# What makes a minibinder better against the SH2 domain-containing protein of Brugia timori?

The target is the SH2 domain-containing protein from Brugia timori, possibly a single domain of it.

Target sequence: MSRDETDALLNARGVNGDYLVRDSESNPGDYSISLKAAGRNKHFWVQVDTTNKSFKIGTRTFVTMDDLLKHYMASPIYTNDKTNERLFLIKPLPR

Starting binder, 76 residues: GSSDSPLFQALLKKGEELAKTLPPKQRAQLEELIRQARKAPPEERDGGANQFKEFAKDNGVTAKEFLSLINSFIAQ

The two are predicted to dock like this:
């Protein structure tokens, strides 16, 4: 599923805080988290370390994708200091 | 895109200067975040400001000017 298809789905079916995990278009073998937000949706690169079988986002590393997702339910995944906006993953977009 | 802007070049230079003051592990982490911010495709680049904030919190980095530049650039 492309970024454009993901945006369309989030906009048609999602509420703010709904997310989904998709294959990265730009980085084959990696993932992207797409988050429904006010205004434009947000998209985050998740790198796969095939040697250590782990998932990396920025400098943080997680054993499973579920651990990564749970972390960003409790901590912001997106911040904007100009607006003081802080976004969290809330729930997966319903199928 | 935004990776070629004068602000990004200033960020790169400030980040490299800060990295020289850090222990090797923290230096490598900061250099990797700067590389990711520059190379991130538009479709996946929204995490950058938060990721620099996480790095600074985790490592006690207090270079106020550098963090301000990172937040302003990446939040756009």
């Amino acid at each position: 599923m492309s970024r454009d298809e993901t945006d369309a789905l989030l906009n048609a079916r999602g509420v703010n805080g709904d997310y989904l995990v998709r294959d990265s278009e730009s980085n084959p073998g990696d993932y992207s988290i797409s988050l429904k937000a006010a205004g434009r949706n947000k998209h985050f690169w998740v790198q796969v370390d095939t040697t250590n079988k782990s998932f990396k986002i920025g400098t943080r590393t997680f054993v499973t994708m579920d651990d990564l997702l749970k972390h960003y339910m409790a901590s912001p995944i997106y911040t904007n200091d100009k607006t003081n906006e802080r976004l969290f993953l809330i729930k997966p977009l319903p199928r | 895109g935004s990776s070629d802007s004068p602000l990004f070049q200033a960020l790169l230079k400030k980040g490299e200067e800060l990295a020289k003051t850090l222990p090797p592990k923290q230096r490598a982490q900061l250099e990797e975040l700067i590389r990711q911010a520059r190379k991130a495709p538009p479709e996946e680049r929204d995490g950058g400001a938060n990721q620099f904030k996480e790095f600074a919190k985790d490592n006690g980095v207090t270079a106020k000017e550098f963090l301000s530049l990172i937040n302003s650039f990446i939040a756009q």

The structures and the verdicts on binding below are all computed; no experiment stands behind any of them.

## 1. P42Y and D58S

Once P42Y and D58S are introduced together, the binder becomes a much weaker one by prediction, so the starting design stayed the reference. Both positions are in the binder's helix 3. P42 only grazed the target's R3, while D58 formed a salt bridge with the target's R60. The variant's modelled pose was too uncertain to read new contacts from. S58 has no charge to offer R60, which may be part of the problem, but the two mutations were not separated.

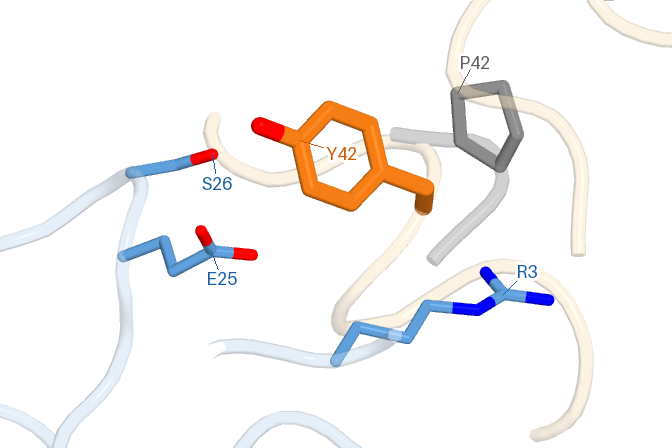
Close-up of P42Y near target residues R3, E25 and S26, with the old side chain in gray, the new one in orange and the target's residues in blue. The close-ups each come from a single predicted structure, whose polar contacts are dashed; the text counts only contacts that most of the models share.

## 2. I74L

Next came the I74L variant, and its predicted binding to the target was stronger than the reference's. It became the new reference. I74, in helix 4, had no steady contact with the target. L74 lay against the target's Y78, and its backbone hydrogen-bonded to N80. Elsewhere, the binder's E43 gained a salt bridge with the target's R3 but lost its hydrogen bond to S26. A likely reason for the gain is the new greasy contact between L74 and the Y78 ring.

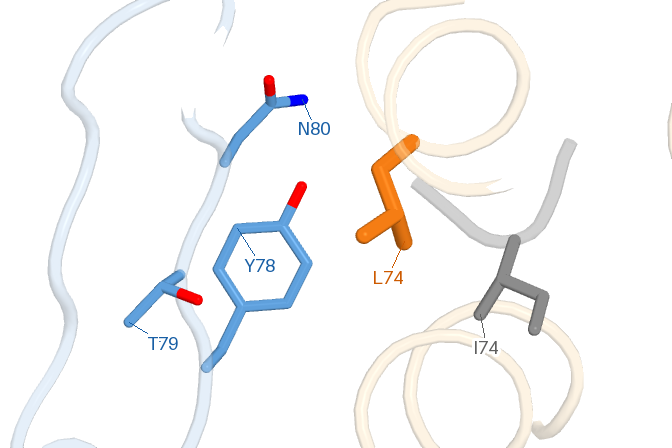
Close-up of I74L with target residues Y78, T79 and N80, the old binder laid onto the new pose.

## 3. Q51L

Modelled in complex with the target, the Q51L variant was seemingly a far weaker binder, and the reference stayed put. Q51, in the middle of helix 3, rested on the target's G58. L51 kept that contact and added I57, so the local picture looks no poorer. The binder's N71 did lose its contact with the target's K82, but that hardly accounts for so large a drop. The contacts don't explain this one.

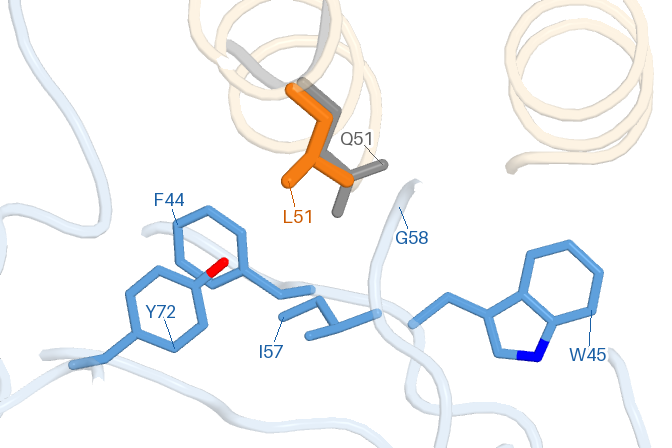
Close-up of Q51L with target residues F44, W45, I57, G58 and Y72.

## 4. P41D and Q76A

Once P41D and Q76A are introduced, the binder is predicted to be neither tighter nor weaker, and the reference was kept. P41, in the loop before helix 3, touched the target's R3; D41 instead hydrogen-bonded to S26. Q76, at the C-terminal end, used its backbone to hydrogen-bond to the target's R40, and A76 did the same. That bond doesn't depend on the side chain, which may be why Q76A cost nothing visible.

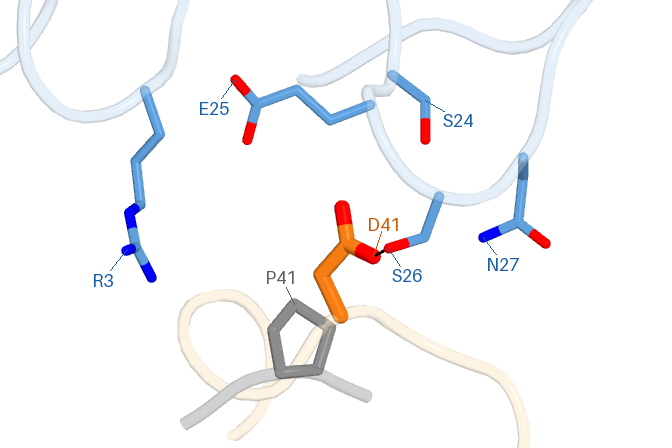
Close-up of P41D with target residues R3, S24, E25, S26 and N27.

## 5. E43Y and N50Q

The variant assessed here carried E43Y and N50Q, and its predicted binding was stronger than the reference's, so it took over as the reference. Both residues are in helix 3. E43 had a salt bridge with the target's R3 and also touched H43; Y43 gave up the salt bridge but stayed against both. N50 touched Y78 and hydrogen-bonded to the backbone of I77 and T79. Q50 touched I77 and Y78, and hydrogen-bonded to T79's backbone and side chain. The longer Q side chain may simply reach more of the target, though the pair can't be credited separately.

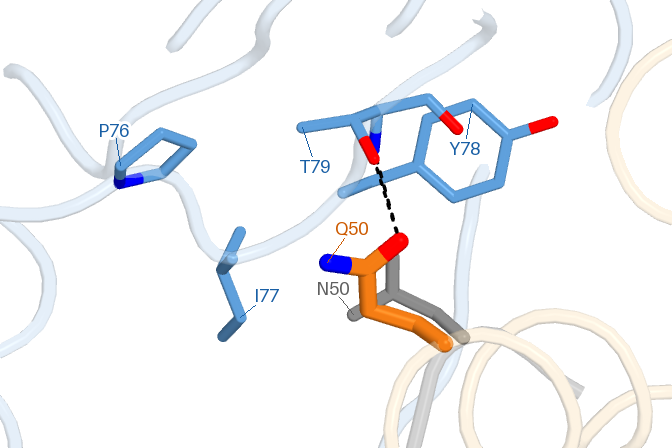
Close-up of N50Q with target residues P76, I77, Y78 and T79.

## 6. P41G and G48V

Modelled with the target, the variant with P41G and G48V was seemingly no different as a binder, and the reference stayed. P41 leaned on the target's S26, and G41 hardly reached it. G48, in helix 3, had no steady contact, and neither did V48. The binder's E44 gained a salt bridge with the target's R22, while D46 lost one with K42. Those changes may have roughly offset each other.

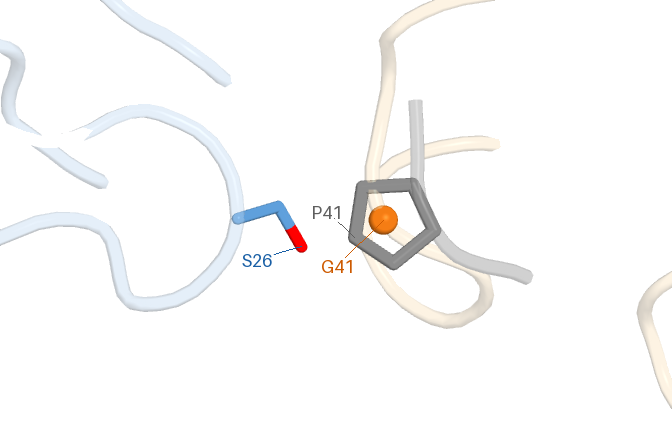
Close-up of P41G with target residue S26.

## 7. G47W

Once G47W is introduced, the binder becomes a much weaker one by prediction, and the reference was unchanged. G47, in helix 3, sat lightly against the target's H43 and F44. W47 touched far more: F44, W45, I57 and G58. Meanwhile the binder's Q29 lost T59 and its Q51 lost I57. The bulk of the W side chain probably displaced neighboring contacts, so more surface touched didn't mean better predicted binding.

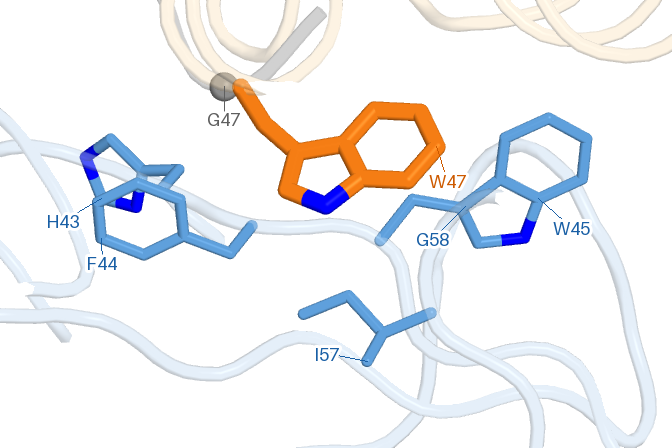
Close-up of G47W with target residues H43, F44, W45, I57 and G58.

## 8. G47N

This G47N variant's predicted binding was also assessed against the reference, and it was far weaker; the reference carried on. The starting point was the same G47, lightly touching the target's H43 and F44. The model gave no trustworthy placement for N47, so its new contacts can't be described. N is much smaller than W but still larger than G, which fits the idea that there is little spare room here.

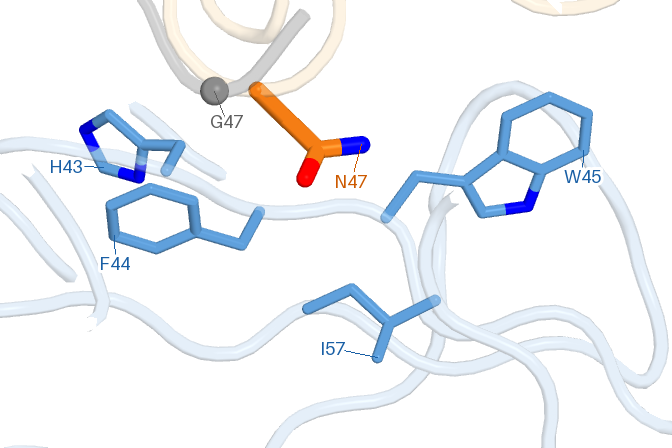
Close-up of G47N with target residues H43, F44, W45 and I57.

## 9. D46N

The D46N variant, modelled in complex with the target, was seemingly a much weaker binder, and the reference held. D46, in helix 3, made salt bridges with the target's R40 and K42. N46 is nearly the same size but uncharged; it lost both and touched Y78 instead. Loss of the negative charge facing two positive residues is the likely reason.

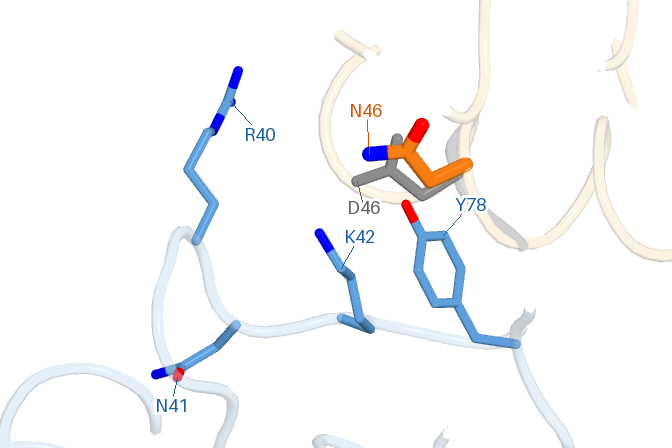
Close-up of D46N with target residues R40, N41, K42 and Y78.

## 10. Q29E

Once Q29E is introduced, the binder is predicted to become weaker, so the reference stayed. Q29, in helix 2, rested against the target's T59, and E29 scarcely met it. The mutation adds a negative charge, and the model shows no positive target residue pairing with it. That may be why the charge brought no benefit.

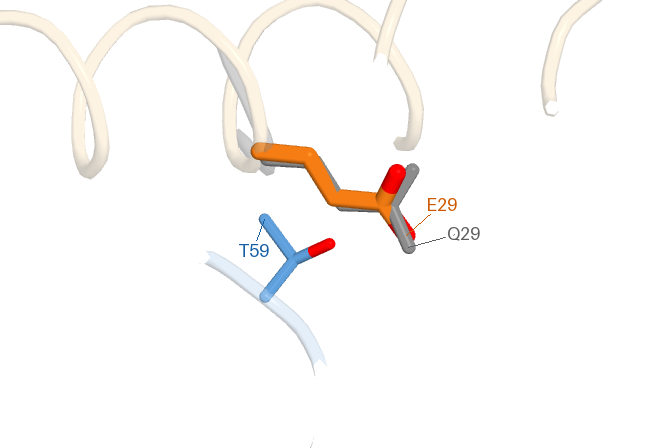
Close-up of Q29E with target residue T59.

## 11. N71D

The variant here was N71D, and its predicted binding was stronger than the reference's. It became the new reference. N71, in helix 4, only brushed the target's D81. D71 lay against N80, D81 and K82, with its backbone hydrogen-bonded to N80 and its side chain to D81's backbone. It also sat close to D81's like charge, which is a drawback. The binder's K53 lost its salt bridge with D81 but gained a hydrogen bond to T79's backbone. The fuller set of contacts around D71 probably outweighed the repulsion.

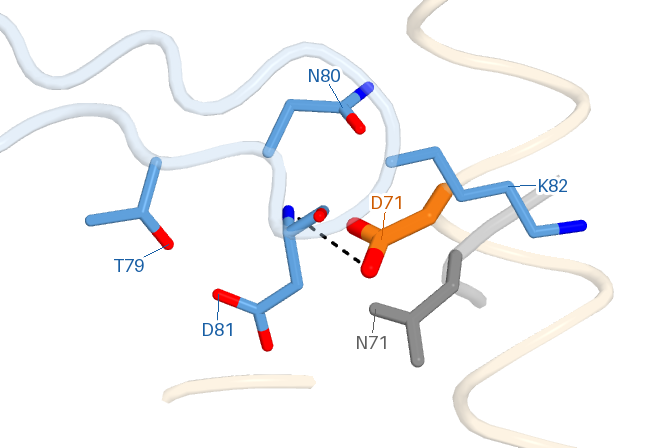
Close-up of N71D with target residues T79, N80, D81 and K82.

## 12. S68D and S72D

Modelled with the target, the variant with S68D and S72D was seemingly a far weaker binder, and the reference remained. Both positions are in helix 4, facing the target's K82. S68 hydrogen-bonded to K82 through both backbone and side chain; D68 only touched it. S72's hydrogen bond to K82 became a salt bridge in D72. Farther off, the binder's Y43 lost H43 and D46 lost its salt bridge with K42. Those losses may have mattered more than the extra charge at K82, but the two mutations can't be told apart.

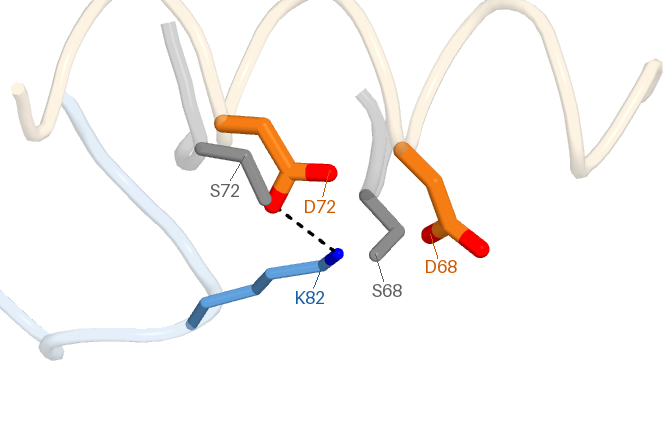
Close-up of S68D and S72D with target residue K82.

## 13. Q36L and L74K

Once Q36L and L74K are introduced, the binder becomes a much weaker one by prediction, and the reference was kept. Q36, in helix 2, lay against the target's W45, and L36 did too. K74 kept L74's contact with Y78 and added a hydrogen bond to T79's backbone. Elsewhere, the binder's Q50 lost F44, E54 lost Y72, and F73's backbone lost its hydrogen bond to R40. Local contacts don't explain the drop, and nothing shows which mutation caused it.

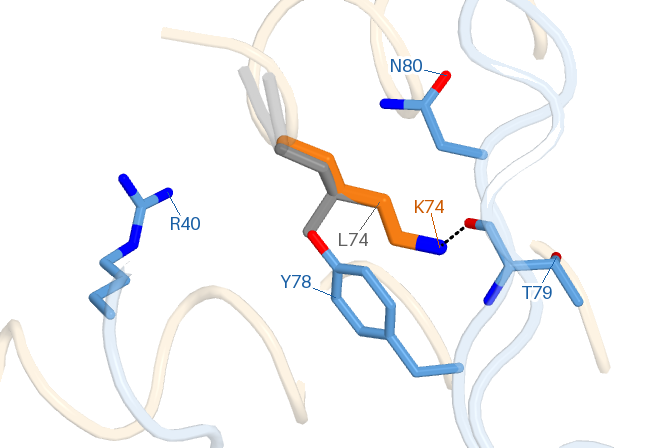
Close-up of L74K with target residues R40, Y78, T79 and N80.

## 14. D58L

The D58L variant was assessed next, and its predicted binding was far weaker than the reference's, which therefore stayed. D58, in helix 3, held a salt bridge with the target's R60. L58 had no steady contact at all. An uncharged side chain can't replace that salt bridge, the likeliest reason for the loss.

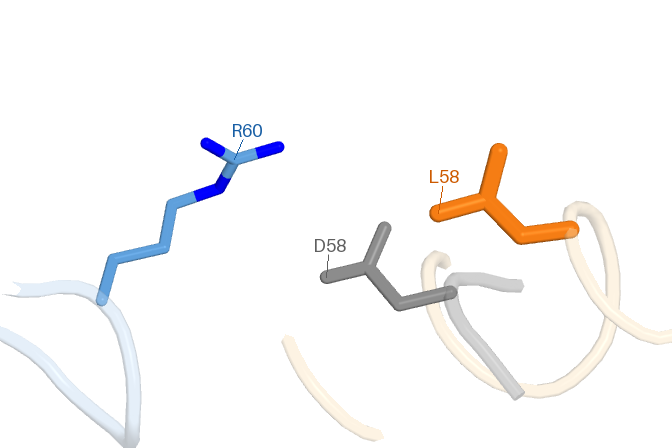
Close-up of D58L with target residue R60.

## 15. S72D

The S72D variant, modelled in complex with the target, was seemingly a weaker binder, and the reference was retained. S72, in helix 4, hydrogen-bonded to the target's K82. D72 made a salt bridge with K82 and lay against it, while L74's backbone gained a hydrogen bond to Y78. On paper that is an improvement, so the contacts don't explain the result.

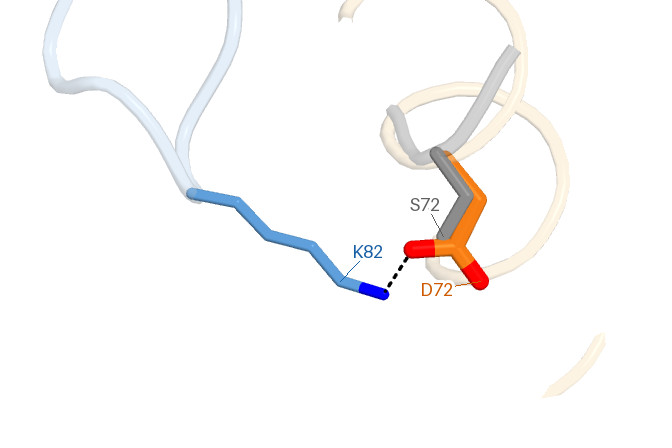
Close-up of S72D with target residue K82.

## 16. P41G and V61I

Once P41G and V61I are introduced, the binder is predicted to be much weaker, and the reference stood. P41 rested on the target's S26, and G41 scarcely did. V61, in a loop, had no steady contact, nor did I61. The binder's Y43 lost H43, and D46 lost its salt bridge with K42. The loss at D46 may have contributed, but the cause isn't isolated.

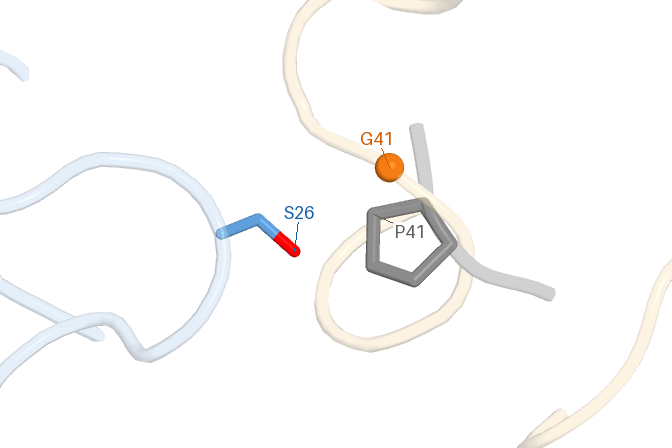
Close-up of P41G with target residue S26.

## 17. A40G and S72D

The variant with A40G and S72D had predicted binding on par with the reference's, and the reference didn't change. A40, in a loop, had no steady contact, and neither did G40. D72 again swapped a hydrogen bond to the target's K82 for a salt bridge. Since the direct contacts at K82 matched those of S72D alone, they don't explain why this pairing fared differently.

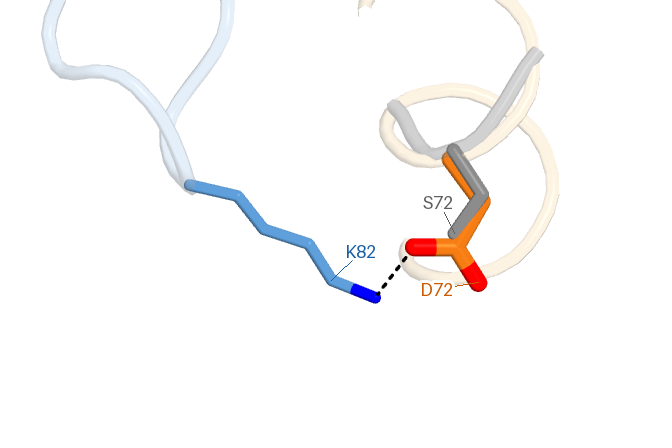
Close-up of S72D, from the variant that also carries A40G, with target residue K82.

## 18. L11I

Modelled with the target, the L11I variant was seemingly no different as a binder, so the reference stayed. L11 is in helix 1, away from the target, and neither L11 nor I11 touched it steadily. Swapping one greasy side chain for another of equal size, off the interface, would be expected to matter little.

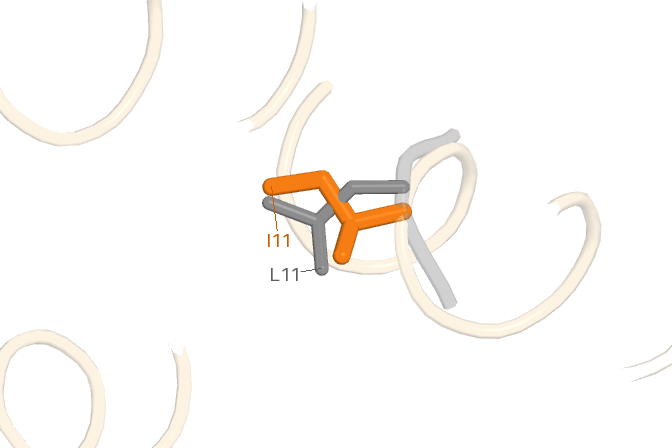
Close-up of L11I, with no target residue close enough to be drawn.

## 19. L33F

Once L33F is introduced, the binder becomes a much weaker one by prediction, and the reference was kept. L33, in helix 2, sat against the target's G58 and T59. The model of F33 was too unsure to show what replaced those contacts. The larger aromatic ring may not fit where L33 did.

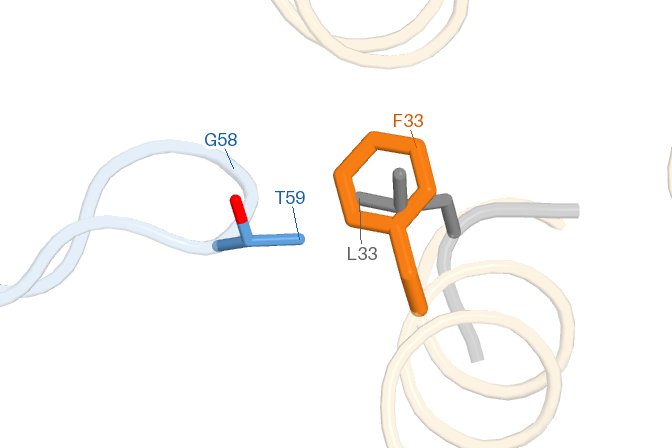
Close-up of L33F with target residues G58 and T59.

## The final design

The best design overall is the N71D variant, which carries I74L, E43Y, N50Q and N71D. It was predicted to be a far stronger binder than the starting design.

Final binder: GSSDSPLFQALLKKGEELAKTLPPKQRAQLEELIRQARKAPPYERDGGAQQFKEFAKDNGVTAKEFLSLIDSFLAQ

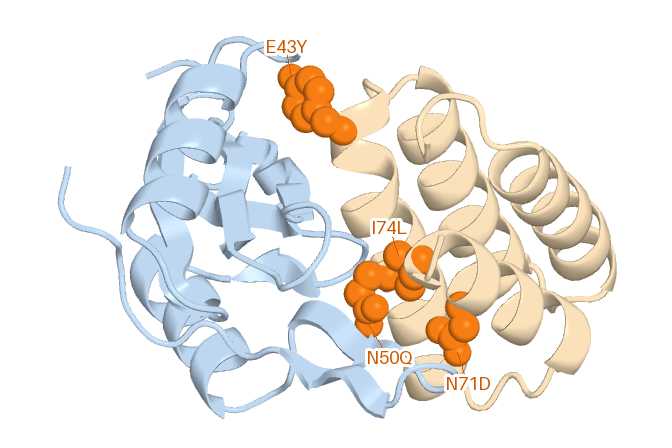
The whole final complex, with the target in pale blue, the binder in pale orange, and the side chains that differ from the start as orange spheres.

## What this target wants from a binder

The predictions favor a helix 3 with acids facing the target's positive residues: D46 toward R40 and K42, and D58 toward R60. Removing the charge at either position went with a large predicted loss, although D58S was tested only alongside P42Y. Position 47 should stay G, since both W and N fared far worse.

Along the same helix, Y43 against R3 and H43, and Q50 against I77, Y78 and T79, are worth keeping as a pair, because their separate shares are unknown. Q51 is best left alone: L fared far worse for no visible reason.

In helix 2, the predictions favor L33 beside G58 and T59 over the larger F, and neutral Q29 near T59 over E.

In helix 4, L74 suits Y78 better than I did. K looked poor there, but only together with Q36L. D71 helps near N80, D81 and K82, yet more acid nearby isn't automatically better: S72D was weaker alone, far weaker with S68D, and neutral with A40G. Position 41 seems tolerant, with D and G both roughly neutral in some pairings, though P41G with V61I was far weaker.

Overall, the predictions favor matched charges and side chains that fit, and caution against adding bulk or charge just because it makes more contacts.